Client: The target is a PASTA domain-containing protein from Kutzneria sp., possibly just one domain of it.

Target sequence: MPDLVGKTVWDADNAVPFGTRLLLVDGTGAHRKVVWPGSWQVCKQDPAAGTPLTSATAVTLTVVKLEEKC

The starting design is a 93-residue minibinder: SKNLLIYIFRRQIREIRELLRAGRIAAAFRALVELVRRAREEEEEEKEELEELEEEVEEFAKMAASSSSKEEARRRAEKFLRFLEMFVESLAQ

Predicted starting complex, target first:
Amino acid sequence: MPDLVGKTVWDADNAVPFGTRLLLVDGTGAHRKVVWPGSWQVCKQDPAAGTPLTSATAVTLTVVKLEEKC
Amino acid sequence: SKNLLIYIFRRQIREIRELLRAGRIAAAFRALVELVRRAREEEEEEKEELEELEEEVEEFAKMAASSSSKEEARRRAEKFLRFLEMFVESLAQ
């Protein structure tokens, strides 16, 4: 599992195997929908960096807009 | 209705995937731009982000047209489809 914290969601997707199931959670709690993943950044990830990935592993990203603080 | 709109978006996503499987990358990007424009016209709450997405898809379509690598262009289009499908499914909830 790569370290995704600090990447945009677009770039985080590049760092995982194609087709990895991503679950995106709005870190502000506002339940906003991610439309353009290049304008959102990763604050937290699950599984943690270094965790082995299997084809069944879902990756949850807690995300905020680029102009927002984690 | 919202349910009919989601059905139309899902069908259009499938059609774009078929274009990509057939190697018709330029046609797939044109259909992607059309899909994002239609979503922007229909979805008021997300209109500003859909405008950003439309601009990005148009930019990538231009780069894909000038690219010598069809495989790289296909991967970019599939990535746009992946996030667009995630957005469309979020509308169903």

Where does it sit?

Consultant: It covers a site that includes the target's helical Trp10, Asp13 and Asn14, strand residues Leu22 and Leu24, and a loop from Lys33 to Pro37. The binder's helix 3 lies against that loop, while helix 4 spans the site. Every structure and binding effect here is computed, not measured.

Client: With that design as the baseline, what does the binder edit M86L do?

Consultant: The modelled interaction gets weaker. Met86, on helix 4, rests against the target's Leu24, whereas leucine only grazes Leu22. The shorter, branched side chain probably lacks the reach, so methionine stays.

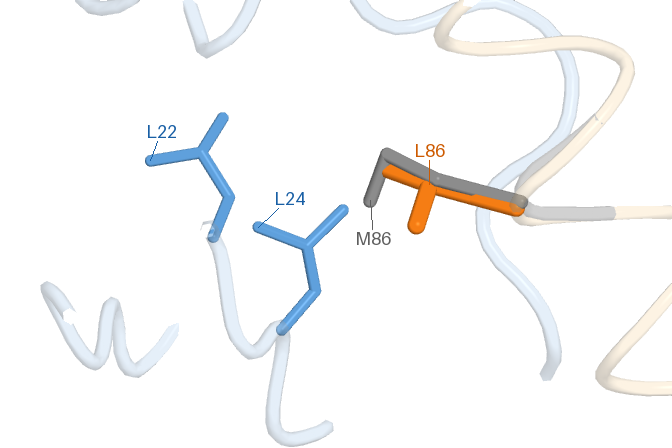
M86L near Leu22 and Leu24, with the old side chain gray, the new one orange and target residues blue. These views use one predicted model apiece and draw its polar contacts as dashes; the description keeps to bonds found in a majority of the models.

Client: And E56D, on helix 3?

Consultant: It makes the modelled interaction much weaker and is dropped. Both acids touch the target's Trp36, though the binder's Leu53 loses Val35. Aspartate is shorter and less suited to helices, which may matter, but the contacts hardly explain so large a loss.

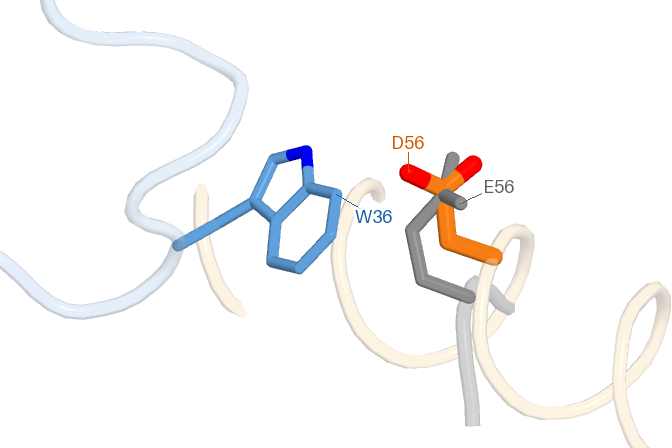
E56D beside the target's Trp36.

Client: What about R82K, on helix 4?

Consultant: The modelled interaction gets stronger, making this the baseline. Lysine keeps arginine's salt bridge to the target's Asp13, but here gives up Leu22 and a hydrogen bond to the Thr20 backbone. The binder's Phe83 and Met86 now reach Leu22, so the slimmer side chain may leave room for hydrophobic packing.

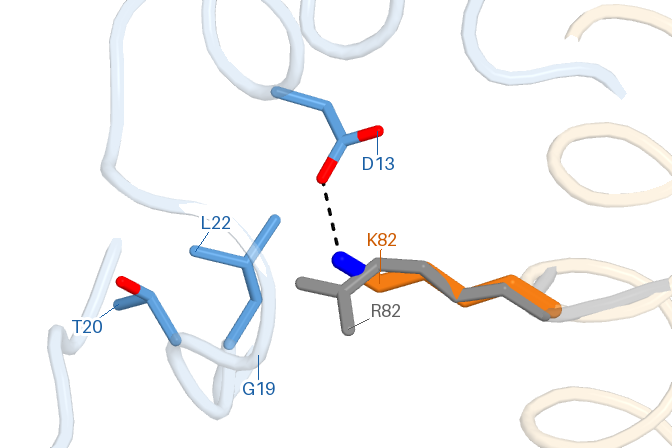
R82K with the target's Asp13, Thr20 and Leu22.

Client: How does E49V+Q93M fare?

Consultant: The modelled interaction is much weaker, and neither edit is kept. On helix 3, Glu49 hydrogen-bonds to the target's Trp40 and the backbone of Val35 and Trp36, and forms a salt bridge with Lys65. Valine can do none of that and merely brushes Val35, while neighboring binder residues also lose contacts. Position 93, at the binder's end, makes no lasting contact either way, so I suspect E49V, though it isn't isolated.

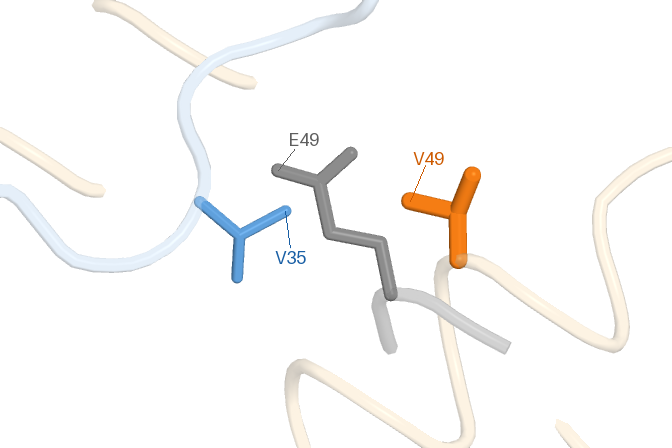
E49V near the target's Val35, with the old binder laid onto the new pose.

Client: And E49D+K79H?

Consultant: This variant also has a much weaker modelled interaction and is set aside. Asp49 keeps the hydrogen bonds but loses the salt bridge to the target's Lys65, probably for lack of reach. On helix 4, His79 trades lysine's hydrogen bonds to the Trp10 backbone and Asn14 for one to Asp13. Either edit could be responsible.

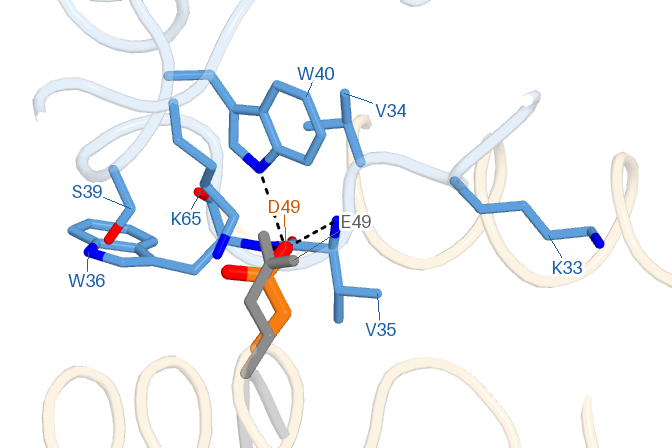
E49D with the target's Val35, Trp36, Trp40 and Lys65.

Client: What happens with K79I?

Consultant: The modelled interaction weakens sharply, so lysine stays. Isoleucine touches only the target's Trp10 and makes neither hydrogen bond. The binder's Phe83 also loses Trp10 and Leu22, and Met86 loses Leu22. That wider disturbance may matter more than the missing bonds.

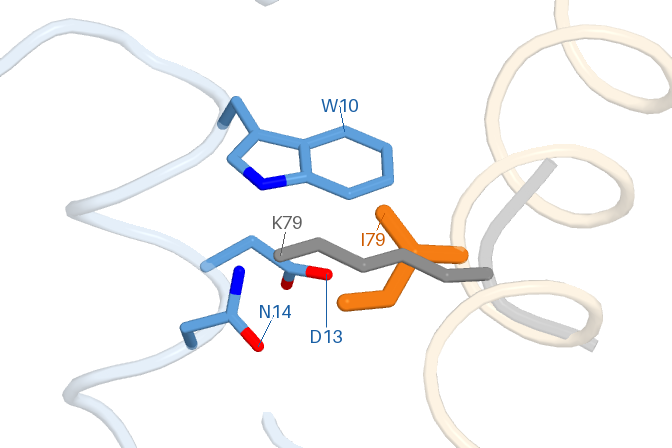
K79I with the target's Trp10, Asp13 and Asn14.

Client: What about E52I+F80Y?

Consultant: The modelled interaction is about the same, and the baseline stands. Ile52, on helix 3, leans on the target's Trp36, which glutamate only skimmed. Tyr80, on helix 4, contacts Trp10 and Trp36 just as phenylalanine does. The extra hydroxyl seems tolerated, although the edits could offset each other.

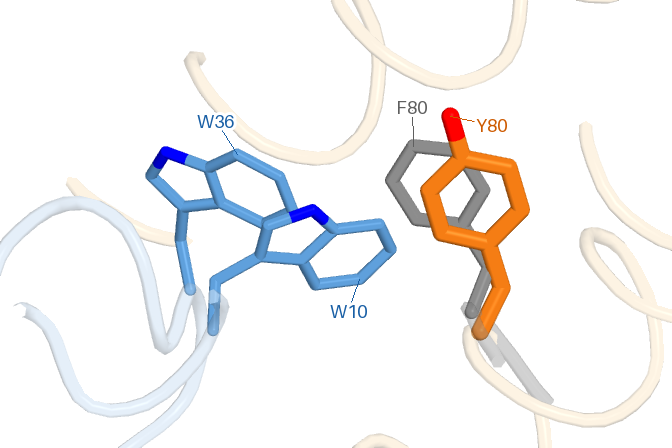
F80Y with the target's Trp10 and Trp36.

Client: And E78F, on helix 4?

Consultant: It gives a stronger modelled interaction and joins the baseline. Neither side chain touches the target consistently in this variant. Elsewhere, the binder's Glu49 gains a hydrogen bond to Ser39, and Lys82 packs less against Asp13. These contacts don't clearly explain the gain.

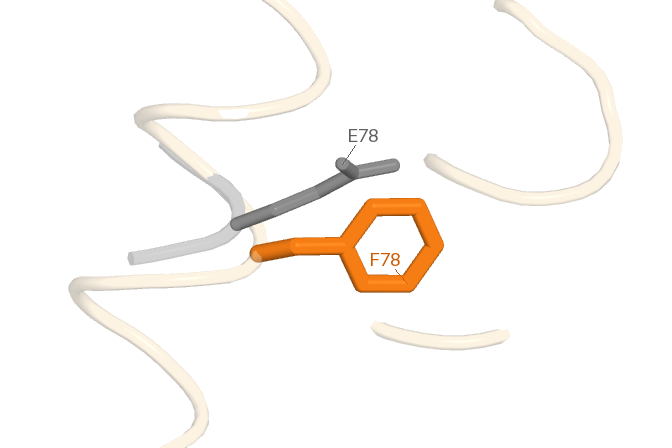
E78F, with no target residue close enough to draw.

Client: How about L53F+R75K?

Consultant: There is little change in the modelled interaction, so neither is adopted here. Phe53, on helix 3, covers the target's Val35 and Trp36 as leucine does. Lys75, on helix 4, grazes Phe18, where arginine had no steady contact. The binder's Glu52 gains contacts with Trp36 and Ser39 while Glu49 loses some, perhaps an even exchange.

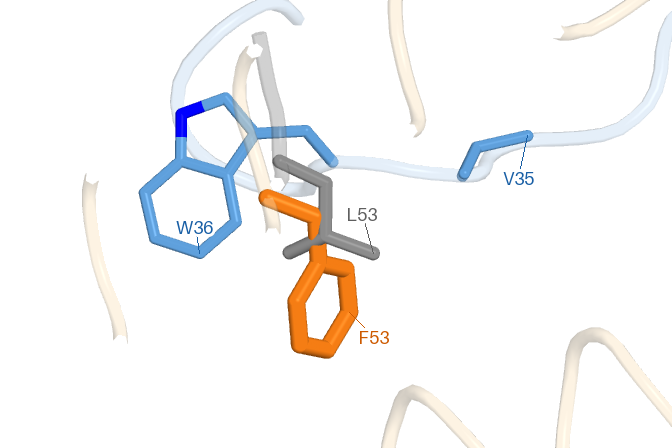
L53F against the target's Val35 and Trp36.

Client: And R75K+R76T?

Consultant: The modelled interaction strengthens, and both edits enter the baseline. Thr76, on helix 4, settles against the target's Trp10, which arginine scarcely reached. Lys75 has no steady contact, but the binder's Phe78 now meets Phe18. Closer packing on these aromatic residues may be the reason, though neither edit can take sole credit.

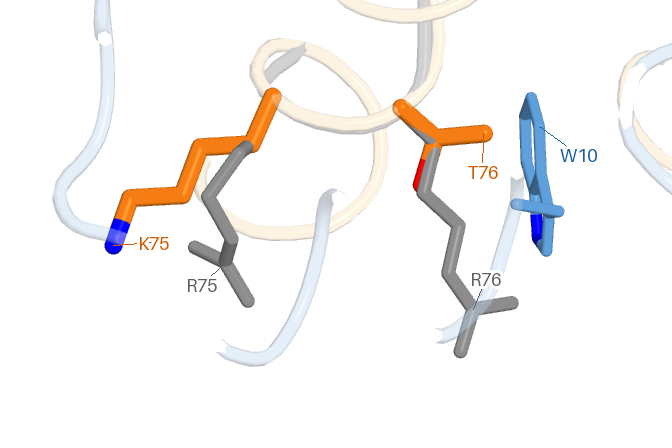
R76T and R75K, with the target's Trp10.

Client: What does F80M do?

Consultant: It weakens the modelled interaction and is discarded. Phe80 touches both of the target's Trp10 and Trp36, but methionine keeps only Trp10. The binder's Phe78 also loses Phe18. A broad, rigid ring probably spans the two tryptophans better than a flexible chain.

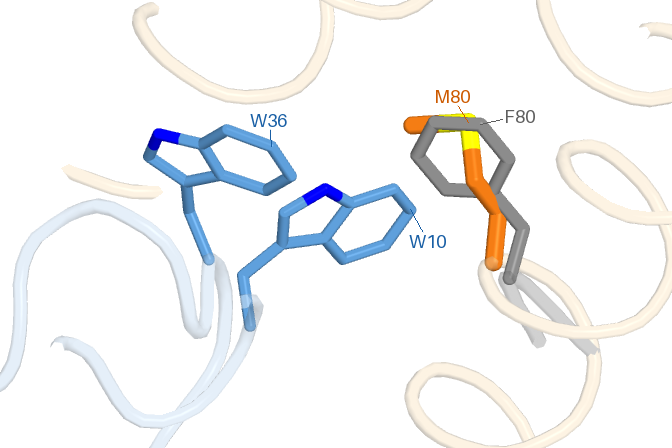
F80M with the target's Trp10 and Trp36.

Client: And S90D, late in helix 4?

Consultant: The modelled interaction holds level, so serine stays. Both side chains lie against the target's Lys33. An acid might be expected to pair with that lysine, but no salt bridge appears.

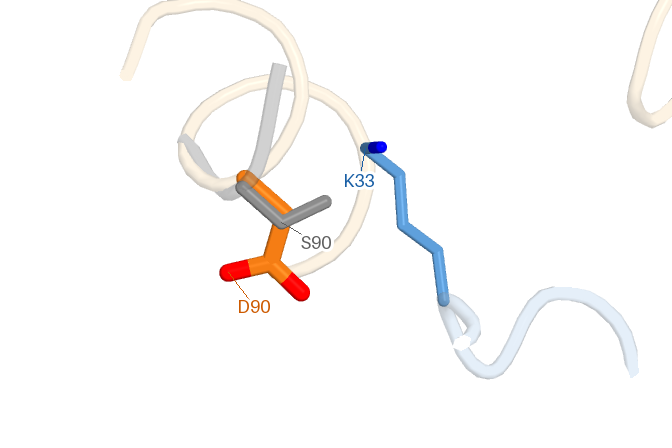
S90D beside the target's Lys33.

Client: What about E56Q?

Consultant: It leaves the modelled interaction essentially unchanged and isn't taken up. Glutamine contacts the target's Trp36 as glutamate does, although the binder's Glu49 loses Trp36 packing and its Ser39 bond. Considering E56D too, length seems to matter more than charge here.

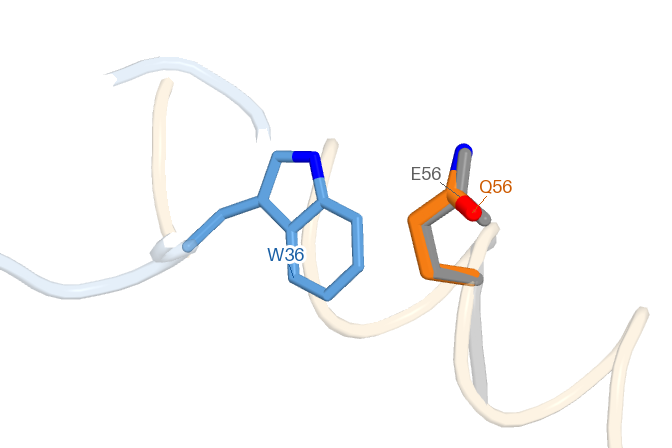
E56Q beside the target's Trp36.

Client: And F87Y, on helix 4?

Consultant: The modelled interaction is much the same, and phenylalanine remains. Either ring lies on the target's Lys33 and Val35, and the hydroxyl adds no new contact.

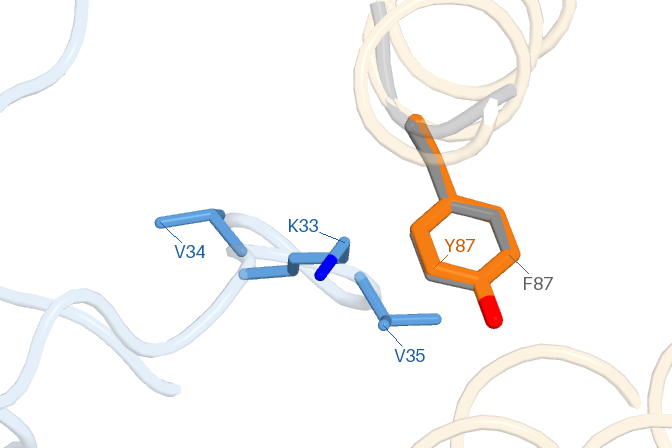
F87Y with the target's Lys33, Val34 and Val35.

Client: How does K79V do?

Consultant: The modelled interaction hardly moves, and the baseline keeps lysine. Valine touches only the target's Trp10, losing both hydrogen bonds, and the binder's Phe83 loses Trp10. So those bonds appear dispensable in this baseline. Unlike with K79I, the packing on Leu22 survives, but the baselines differ, so the contrast is hard to assign.

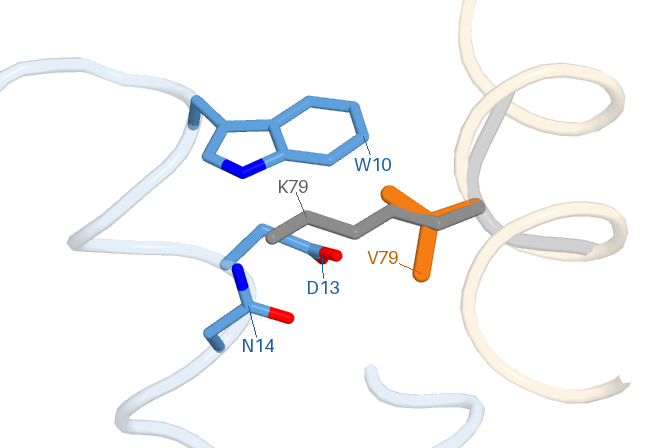
K79V with the target's Trp10, Asp13 and Asn14.

Client: And F80M+S90D together?

Consultant: The modelled interaction comes out weaker, so the pair is dropped. Met80 again misses the target's Trp36, while Asp90 rests on Lys33 as serine does. The binder's Glu45 and Glu46 gain contacts with Lys33 without making up the loss. The single edits point to F80M as the cause.

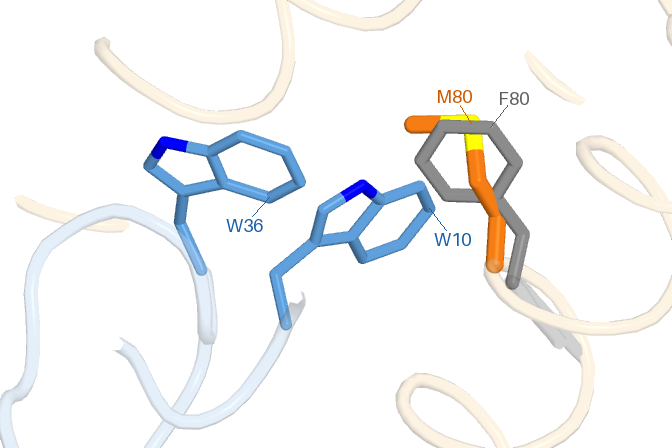
F80M, in the paired variant, with the target's Trp10 and Trp36.

Client: What about L53F+E56Q?

Consultant: No real change shows in the modelled interaction, and the baseline stands. Phe53 retains leucine's contacts with the target's Val35 and Trp36, and Gln56 stays on Trp36. The binder's Glu52 gains hydrogen bonds to Trp36 and Ser39, while Glu49 loses its Ser39 bond. This patch seems to accept either arrangement.

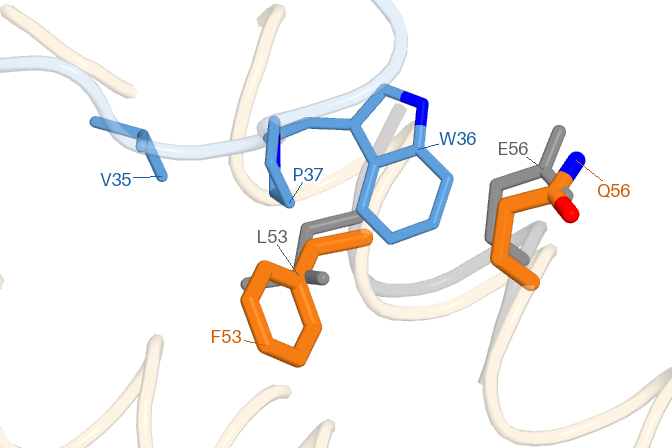
L53F and E56Q with the target's Val35, Trp36 and Pro37.

Client: And F83N, on helix 4?

Consultant: The modelled interaction becomes far weaker, so phenylalanine stays. Its ring nestles among the target's Val9, Trp10, Asp13, Leu22 and Pro37, whereas asparagine reaches only Pro37. The binder's Lys82 and Met86 also lose Leu22. A small polar side chain probably leaves this largely hydrophobic patch unfilled.

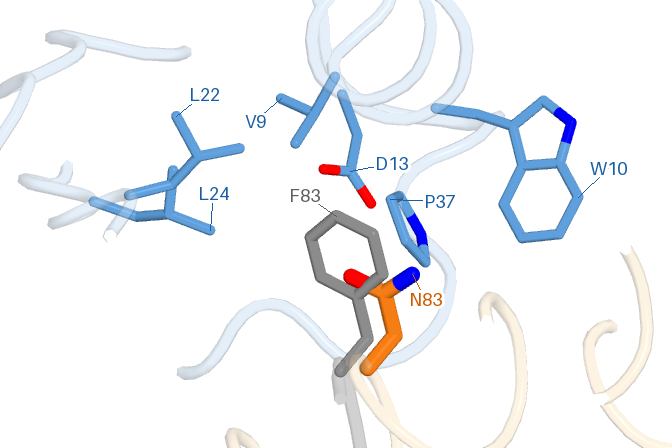
F83N with the target's Val9, Trp10, Asp13, Leu22 and Pro37.

Client: What does K79M do?

Consultant: The modelled interaction stays about level, and the edit isn't kept. Methionine lies along the target's Trp10, Asp13 and Asn14 without lysine's hydrogen bonds, while the binder's Lys75 picks up a bond to Asn14. A positive charge at position 79 again appears optional.

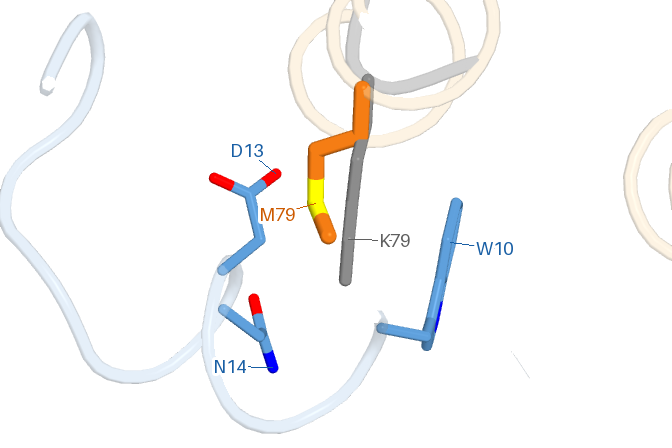
K79M with the target's Trp10, Asp13 and Asn14.

Client: Which design is best overall?

Consultant: The one carrying R75K+R76T+E78F+R82K, all on helix 4. Its modelled interaction is much stronger than the starting design's, and its interface is predicted with confidence.

Final sequence: SKNLLIYIFRRQIREIRELLRAGRIAAAFRALVELVRRAREEEEEEKEELEELEEEVEEFAKMAASSSSKEEARKTAFKFLKFLEMFVESLAQ

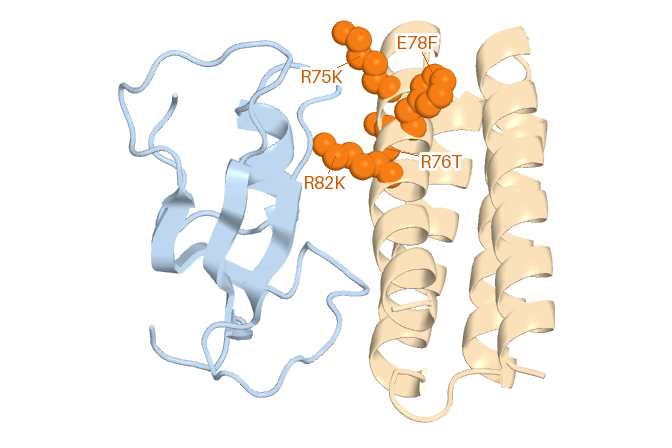
The final complex, with the target pale blue, the binder pale orange and side chains that differ from the start as orange spheres.

Client: So what does this target want from a binder?

Consultant: The predictions favor a hydrophobic center on helix 4: Phe83 against the target's Val9, Trp10, Leu22 and Pro37, an aromatic ring at 80 spanning Trp10 and Trp36, and Met86 reaching Leu22 and Leu24. Around it they favor Lys82, which pairs with Asp13 and in the final model also reaches Thr20 and Leu22, along with Phe78 near Phe18, and Thr76 on Trp10 together with Lys75.

On helix 3, they favor glutamate at 49 for the target's loop backbone, Trp40 and Lys65, though it was only changed in paired edits, and glutamate or glutamine at 56 against Trp36. Binder positions 53, 87 and 90 tolerate the alternatives tried, and 79 accepts valine or methionine in the final baseline, although isoleucine fares badly in an earlier one. The predictions argue against shortening 49, 56 or 86, removing the ring at 80, or putting a small polar residue at 83.